Interviewer: Which surface of the target does the binder cover?

Designer: The target is a septum formation family protein from Curtobacterium, and the binder, a nanobody, covers a patch of helices, loops and a neighbouring strand. Structures and outcomes alike are computed from modelled interfaces, not measured.

Interviewer: The target sequence is: MGYNIQAPAQPLQFATTQAAPGEHAWNELAGGECLSPYTDAWAQTYTVVACSTAHAAQLTARIQVEAGAWPGPEDLAAQASQVCQTSQAIDTSAAASYGDVQVQGSYAPDQETWDRGNTFISCFATRSSGQPLTGSLAPDGD

The starting nanobody is: EVQLVESGGGLVQAGGSLRLSCVASGIDVEKYWLAWYRQPPGNERDWVATIDPDGTYYADSVKGRFTVSRDNAKNTLYLQMNSLEPEDTATYYCWDSWYNIWGQGTLVTVSS

Folding the sequences together gives this model.
């Protein structure tokens, strides 16, 4: 489990619309962005690419955690594993056609990150084989 | 610690049936994205079937013959294989998407 090692003096700002192609900080991704390259769900930065092109991963959803006190890392890990593997977070029928889509999740690893505004679970899809994805695995946004 | 253990493989004649089991520990099969893969002798590992909280999905080569299911009380994933053909001969693996954990595999041999 990685840490967000950036500790800004002010609350983090979280995107509300998908980032344009290019390099972005993790908090600048709103959900739906396709990523290449991709290391894991805990990176400090991601490179956004068009989902119509071959890509290594996708931030399929960013899911608001219930308001309140920081649940702690064990609770958040359980919530992530439960929500990120459902149709709330990923187009499961599209993902199944690949056979090897691996779902990953990240969240606020500590009280400080939670207090600065990371009250989300971020759900990612990648392929365990390392082969590319094409198109979107984000849940139907209608 | 997450572990997956397959069993139920064996020798069966073409046209026969076999049920494989994958016993999980460290995860609840009800809530996790789980899949069956198979590796025919001398070939690459191929996807067979997936079960996730929302549904089941099958490779075209096994549709109508294989059924994936689970028993939450026993924390076990099943693969029911009917109308078996010699080309179904393979080592069958259970896989967990979230942790990327594989079982040790169970061998199925379908004789003509």
């Amino acid at each position: 489990m990685g840490y967000n090692i950036q500790a800004p003096a002010q609350p983090l700002q979280f995107a509300t619309t998908q980032a344009a192609p290019g390099e972005h900080a993790w908090n600048e991704l709103a959900g739906g962005e396709c990523l290449s390259p991709y290391t894991d769900a805990w990176a400090q930065t991601y490179t956004v690419v068009a989902c119509s092109t071959a890509h290594a991963a996708q931030l399929t959803a960013r899911i608001q955690v219930e308001a309140g006190a920081w649940p702690g890392p064990e609770d958040l890990a359980a919530q992530a594993s439960q929500v990120c593997q459902t149709s709330q977070a990923i187009d499961t029928s599209a993902a199944a056609s690949y056979g090897d889509v691996q779902v990953q999740g990240s969240y606020a690893p500590d009280q400080e990150t939670w207090d600065r505004g990371n009250t989300f679970i971020s759900c990612f899809a990648t392929r365990s084989s390392g082969q590319p994805l094409t198109g979107s695995l984000a849940p139907d946004g209608d | 610690e997450v572990q997956l253990v397959e069993s139920g493989g064996g020798l069966v004649q073409a046209g026969g049936s076999l049920r494989l089991s994958c016993v999980a520990s460290g995860i609840d099969v009800e809530k996790y994205w789980l899949a069956w893969y198979r590796q025919p002798p001398g070939n690459e590992r191929d996807w067979v079937a997936t079960i996730d909280p929302d549904g089941t999905y099958y490779a075209d080569s096994v549709k109508g013959r294989f059924t994936v299911s689970r028993d939450n009380a026993k924390n076990t994933l099943y693969l029911q294989m009917n109308s078996l053909e010699p080309e179904d001969t393979a080592t069958y693996y259970c896989w967990d998407s979230w942790y990327n954990i594989w079982g040790q595999g169970t061998l199925v041999t379908v004789s003509s």

Numbering runs sequentially along each chain, not by an antibody scheme. Each design alters the template, meaning the best binder so far. What does Asp52Asn in CDR2 do?

Designer: It ranks higher and becomes the template. Asp52 rests against target Thr92, whereas Asn52 only grazes Thr92 and Ala96, and binder Asp54 now meets Thr92 with a hydrogen bond. Removing a negative charge close to Asp54 may help this loop settle.

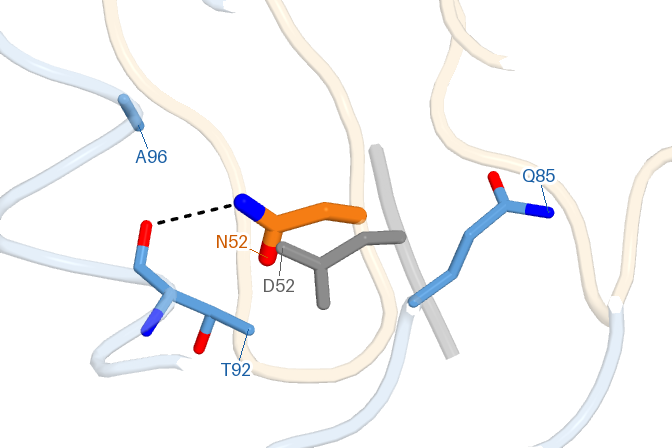
Asp52Asn is shown with the old side chain gray, the new one orange, and target Gln85, Thr92 and Ala96 blue. Each close-up shows one of several predicted models, with close polar atoms joined by dashes; the discussion ignores those that don't recur across predictions.

Interviewer: And Tyr57Asn, in the same loop?

Designer: This design ranks higher, so Asn57 stays. The tyrosine lies against target Ser93 and Ala96; asparagine still touches Ala96 and hydrogen-bonds to the backbone of target Ala96 and Ser97. Binder Thr50 also gains a bond to the target's Gly99 backbone as binder Tyr37 loses its own. A short amide seems well suited to the exposed backbone at this helix end.

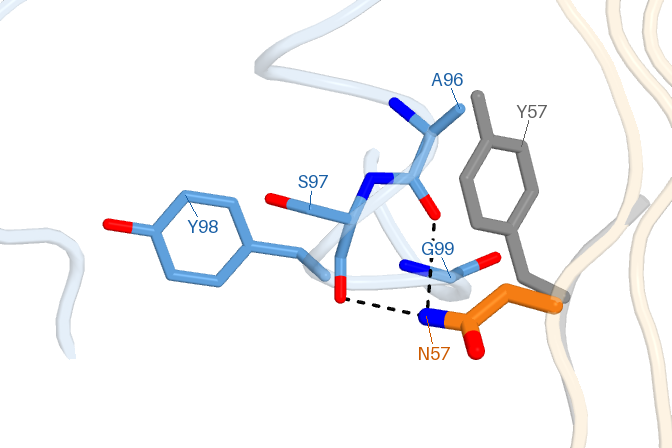
Tyr57Asn appears near target Ala96, Ser97 and Gly99, with the old binder overlaid on the new pose.

Interviewer: How about Lys31Tyr + Asn100Arg, in CDR1 and CDR3?

Designer: The pair ranks far lower. Either residue at 31 only brushes target Gln85. Asn100 scarcely reaches target Gln102, while arginine hydrogen-bonds to it and also contacts Gln104. However, binder Asn52 and Asp54 lose the bonds they make in the template to the backbone of target Thr92 and Ser93. Those losses may outweigh the local gain, though neither substitution can be blamed alone.

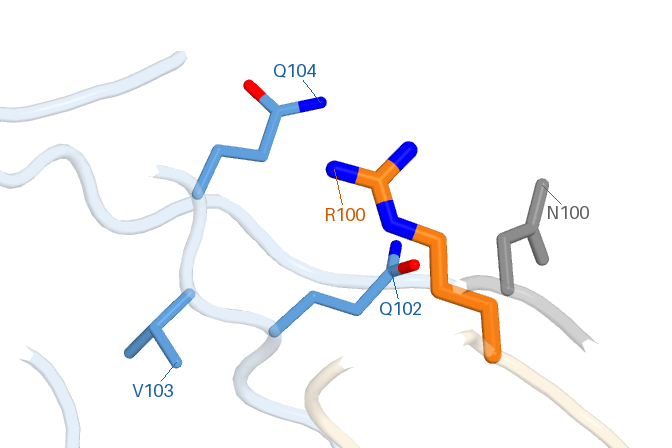
Asn100Arg is shown beside target Gln102, Val103 and Gln104.

Interviewer: What comes of Lys31Tyr + Pro53Val + Gly55Asn, across CDR1 and CDR2?

Designer: It ranks higher, and all three carry forward. Positions 31 and 53 have only glancing contacts before and after. Gly55 has no stable partner, but Asn55 hydrogen-bonds to target Thr92 and sits against Ser93 and Ala96, while binder Asp54 lets go of Thr92 and Ser93. The new contacts centre on Asn55, but this design cannot apportion credit.

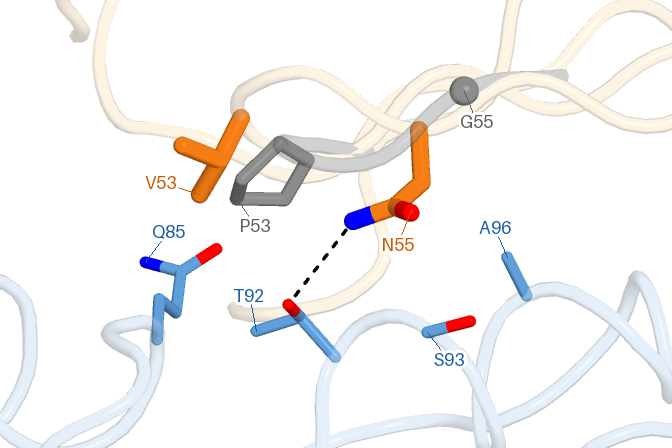
Gly55Asn and Pro53Val are drawn with target Gln85, Thr92, Ser93 and Ala96.

Interviewer: What about Ser97Phe in CDR3?

Designer: That ranks far lower. Binder Ser97 hydrogen-bonds to the backbone of target Val101 and Val103, and through its own backbone to Gln102. Phenylalanine trades all this for contact with Val101. A small hydroxyl can satisfy a strand's backbone groups, which a bulky nonpolar ring cannot, and that probably explains the drop.

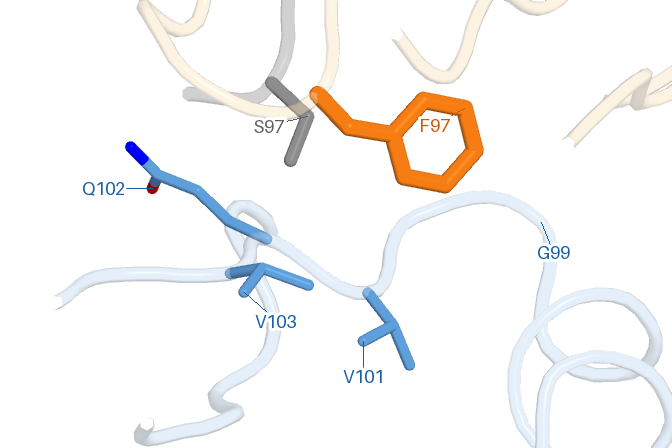
Ser97Phe is shown with target Gly99, Val101, Gln102 and Val103.

Interviewer: How does Asn52Glu fare?

Designer: Far lower than the template. Asn52 hydrogen-bonds to the backbone of target Thr92. Glutamate touches Thr92 but bonds to the Ala96 backbone instead, and binder Tyr37 loses its bond to target Ser128. Longer, charged and unable to donate a hydrogen bond, it seems a poor stand-in for the amide.

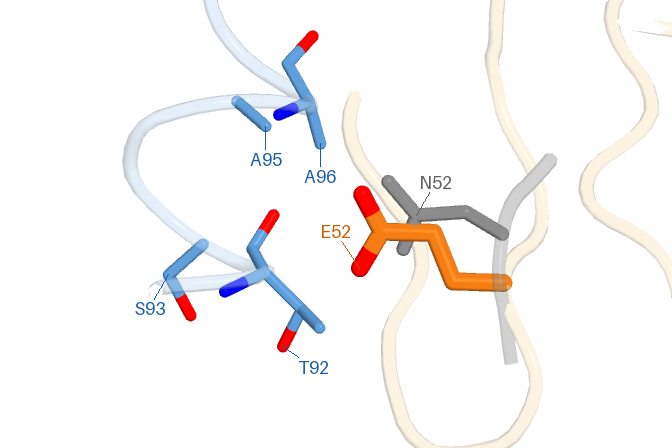
Asn52Glu appears with target Thr92, Ser93, Ala95 and Ala96.

Interviewer: And Asn52Lys?

Designer: It also ranks far lower. The binder cannot be placed reliably, so contacts cannot explain this result. Lysine may simply be too long for the place where asparagine meets the target's Thr92 backbone.

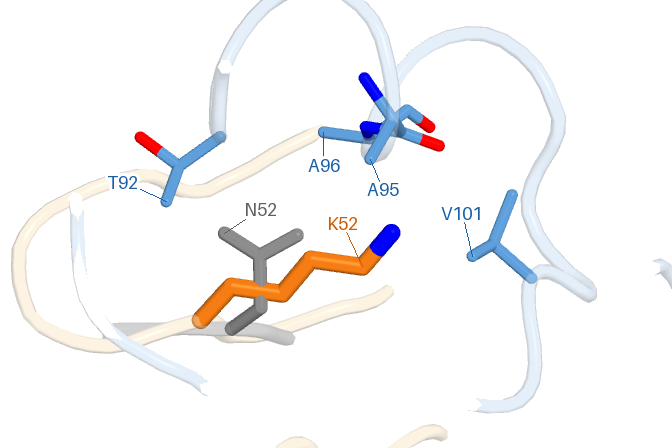
Asn52Lys is drawn with target Thr92, Ala95, Ala96 and Val101.

Interviewer: What happens with Tyr32Ile + Asn52Thr?

Designer: Together they rank far lower. In CDR1, Tyr32 hydrogen-bonds to target Ser81 and leans on Gln85; isoleucine, lacking a polar group, keeps only the Gln85 contact. Thr52 touches target Thr92 without asparagine's bond to its backbone. Either missing bond could matter.

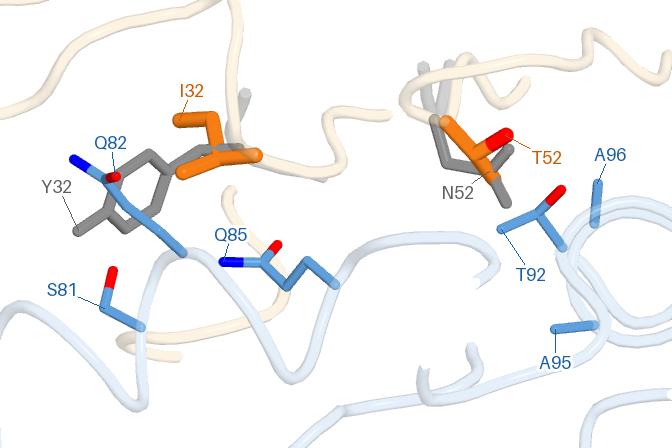
Tyr32Ile + Asn52Thr is shown with target Ser81, Gln85, Thr92 and their neighbours.

Interviewer: Where does Asn55Gly land?

Designer: It ranks far lower. Glycine gives up the bond to target Thr92 and the contacts with Ser93 and Ala96, and binder Asp54 returning to Thr92 apparently fails to compensate. Since Tyr31 and Val53 remain in the binder, this reversal isolates the value of Asn55.

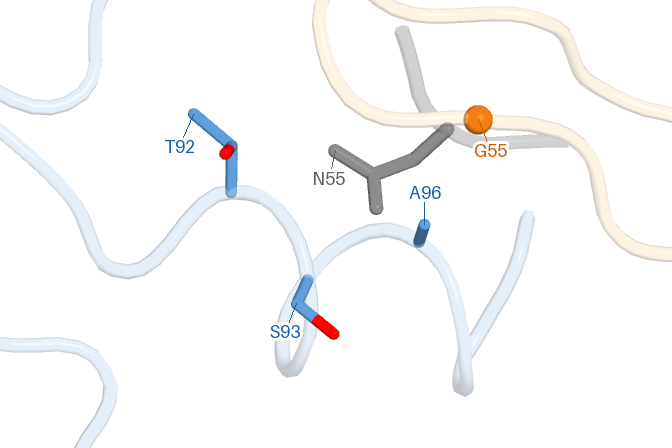
Asn55Gly appears beside target Thr92, Ser93 and Ala96.

Interviewer: And Trp95Leu + Ser97Tyr, both in CDR3?

Designer: This design ranks lower. Trp95 lies against target Gln102 and Ser128, whereas leucine just skims Gly99. Tyr97 replaces serine's bonds with a backbone-to-backbone bond to target Val103. The pose shifts, and binder Tyr32 and Trp33 lose their bonds to target Ser81 and Gln85. Redistributing bulk in CDR3 seems to disturb CDR1 as well.

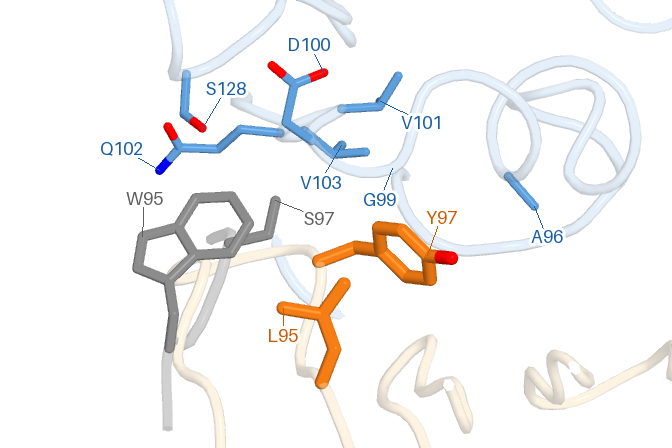
Trp95Leu + Ser97Tyr is drawn with target residues including Gly99, Gln102, Val103 and Ser128.

Interviewer: What does Tyr32Ile + Asn52Thr + Asn55Val give?

Designer: A far lower rank. Ile32 loses the bond to target Ser81, while Thr52 and Val55 touch target Thr92 without the hydrogen bonds of the asparagines. Binder Asn57 also loses its bond to the target's Ser97 backbone. Contact alone appears not to replace polar pairing here.

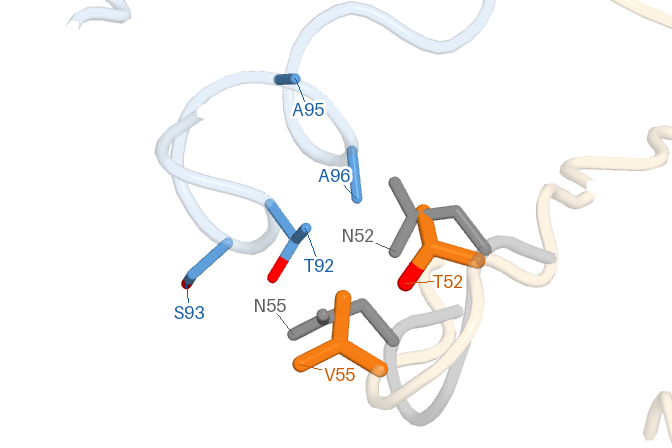
Asn55Val and Asn52Thr are shown with target Thr92, Ser93, Ala95 and Ala96.

Interviewer: How about Glu30Ser + Tyr32His in CDR1?

Designer: It ranks higher and is the new template. Neither residue at 30 holds a lasting target contact. His32 preserves the bond to target Ser81, though not tyrosine's packing against Ser81 and Gln85. Binder Tyr31 now reaches target Gln82, and binder Asp54 and Asn55 gain bonds to target Thr92 and the Ser93 backbone, respectively. A smaller polar ring may seat the loops better, but removing the charge at 30 could also contribute.

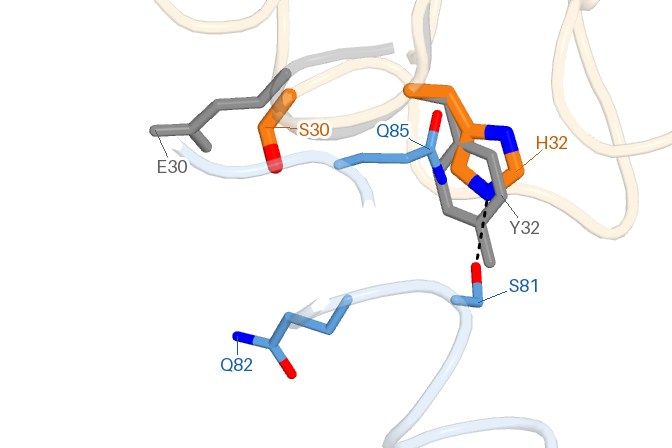
Glu30Ser + Tyr32His appears with target Ser81, Gln82 and Gln85.

Interviewer: What does Asn55Gly do on this template?

Designer: It ranks lower. The bonds to target Thr92 and the Ser93 backbone vanish, and glycine offers nothing in their place. The penalty is milder than before, but the amide is favored in both settings.

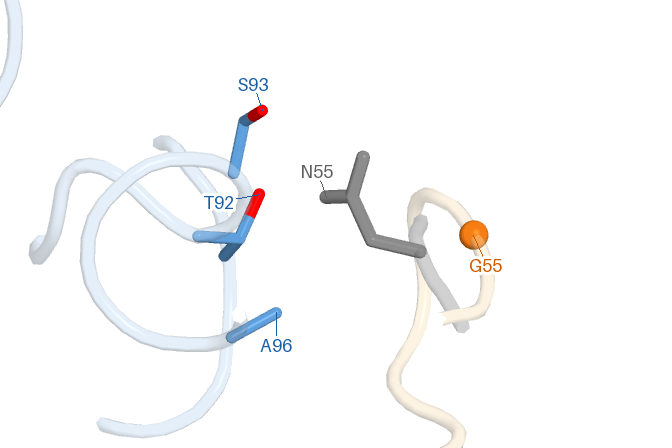
Asn55Gly is drawn near target Thr92, Ser93 and Ala96.

Interviewer: And Trp98Phe in CDR3?

Designer: That substitution ranks lower. Tryptophan spans the target's helix at Ala80, Ser81, Cys84 and Gln85 and its strand from Val103 to Gly105. Phenylalanine retains only Ser81, Gln85 and Val103, and binder Ser97 loses its bond to the Val103 backbone. The smaller ring probably underfills this space.

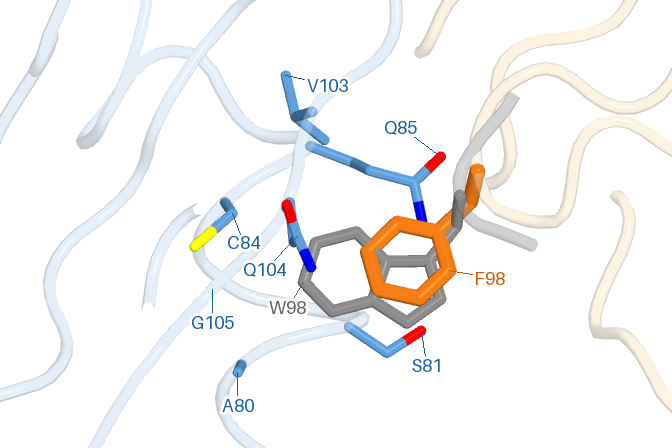
Trp98Phe is shown among target Ala80, Ser81, Cys84, Gln85 and Val103 to Gly105.

Interviewer: How does Ser97Arg compare?

Designer: It ranks far lower. Arginine bonds to the backbone of target Gly99 and Val101 and touches Asp100, but drops serine's bonds to Gln102 and Val103. Binder Trp47 and Thr50 also lose their bonds to Gly99. Like the aromatic rings, it seems too large to reproduce serine's fit.

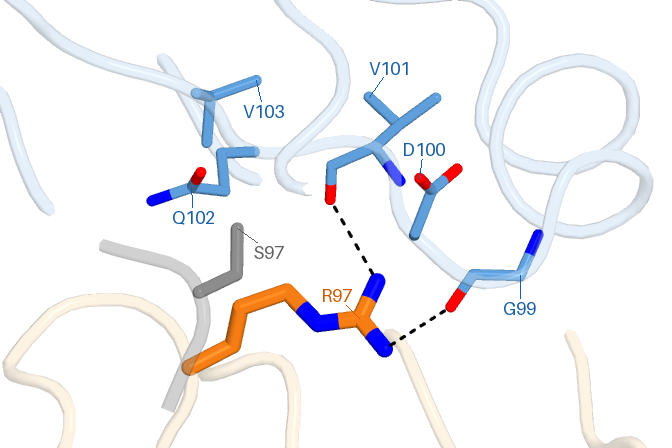
Ser97Arg appears alongside target Gly99 through Val103.

Interviewer: Which design is best overall?

Designer: The one carrying Glu30Ser + Lys31Tyr + Tyr32His + Asp52Asn + Pro53Val + Gly55Asn + Tyr57Asn. It ranks far higher than the start, with a confidently predicted interface. Its sequence is: EVQLVESGGGLVQAGGSLRLSCVASGIDVSYHWLAWYRQPPGNERDWVATINVDNTNYADSVKGRFTVSRDNAKNTLYLQMNSLEPEDTATYYCWDSWYNIWGQGTLVTVSS

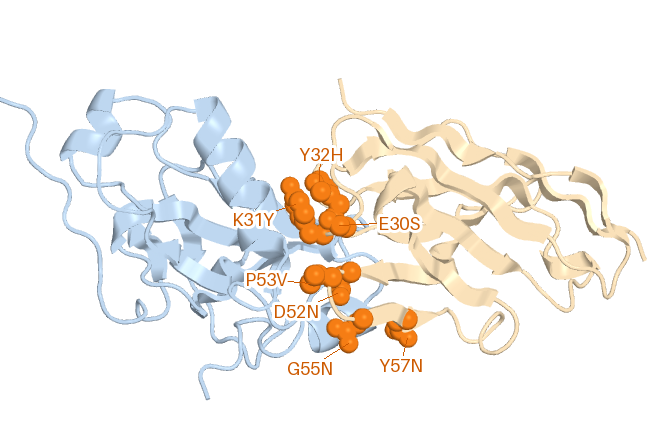
The whole final complex shows the target in pale blue and the binder in pale orange, with side chains changed from the start as orange spheres.

Interviewer: So what does this target want from a binder?

Designer: The predictions favor short, neutral amides at binder positions 52, 55 and 57, hydrogen-bonding along the target helix that begins at Thr92. They favor a small hydroxyl at binder position 97 against the strand backbone, tryptophan at 98 between helix and strand, and probably a polar ring at 32 facing target Ser81. Binder Trp33, Trp47 and Thr50 also carry the interface, though they are never varied, as does Trp95, which changes only alongside Ser97. The things to avoid are charge at 52, glycine at 55, bulk at 97, a smaller ring at 98, and swapping CDR2's hydrogen bonds for mere contact.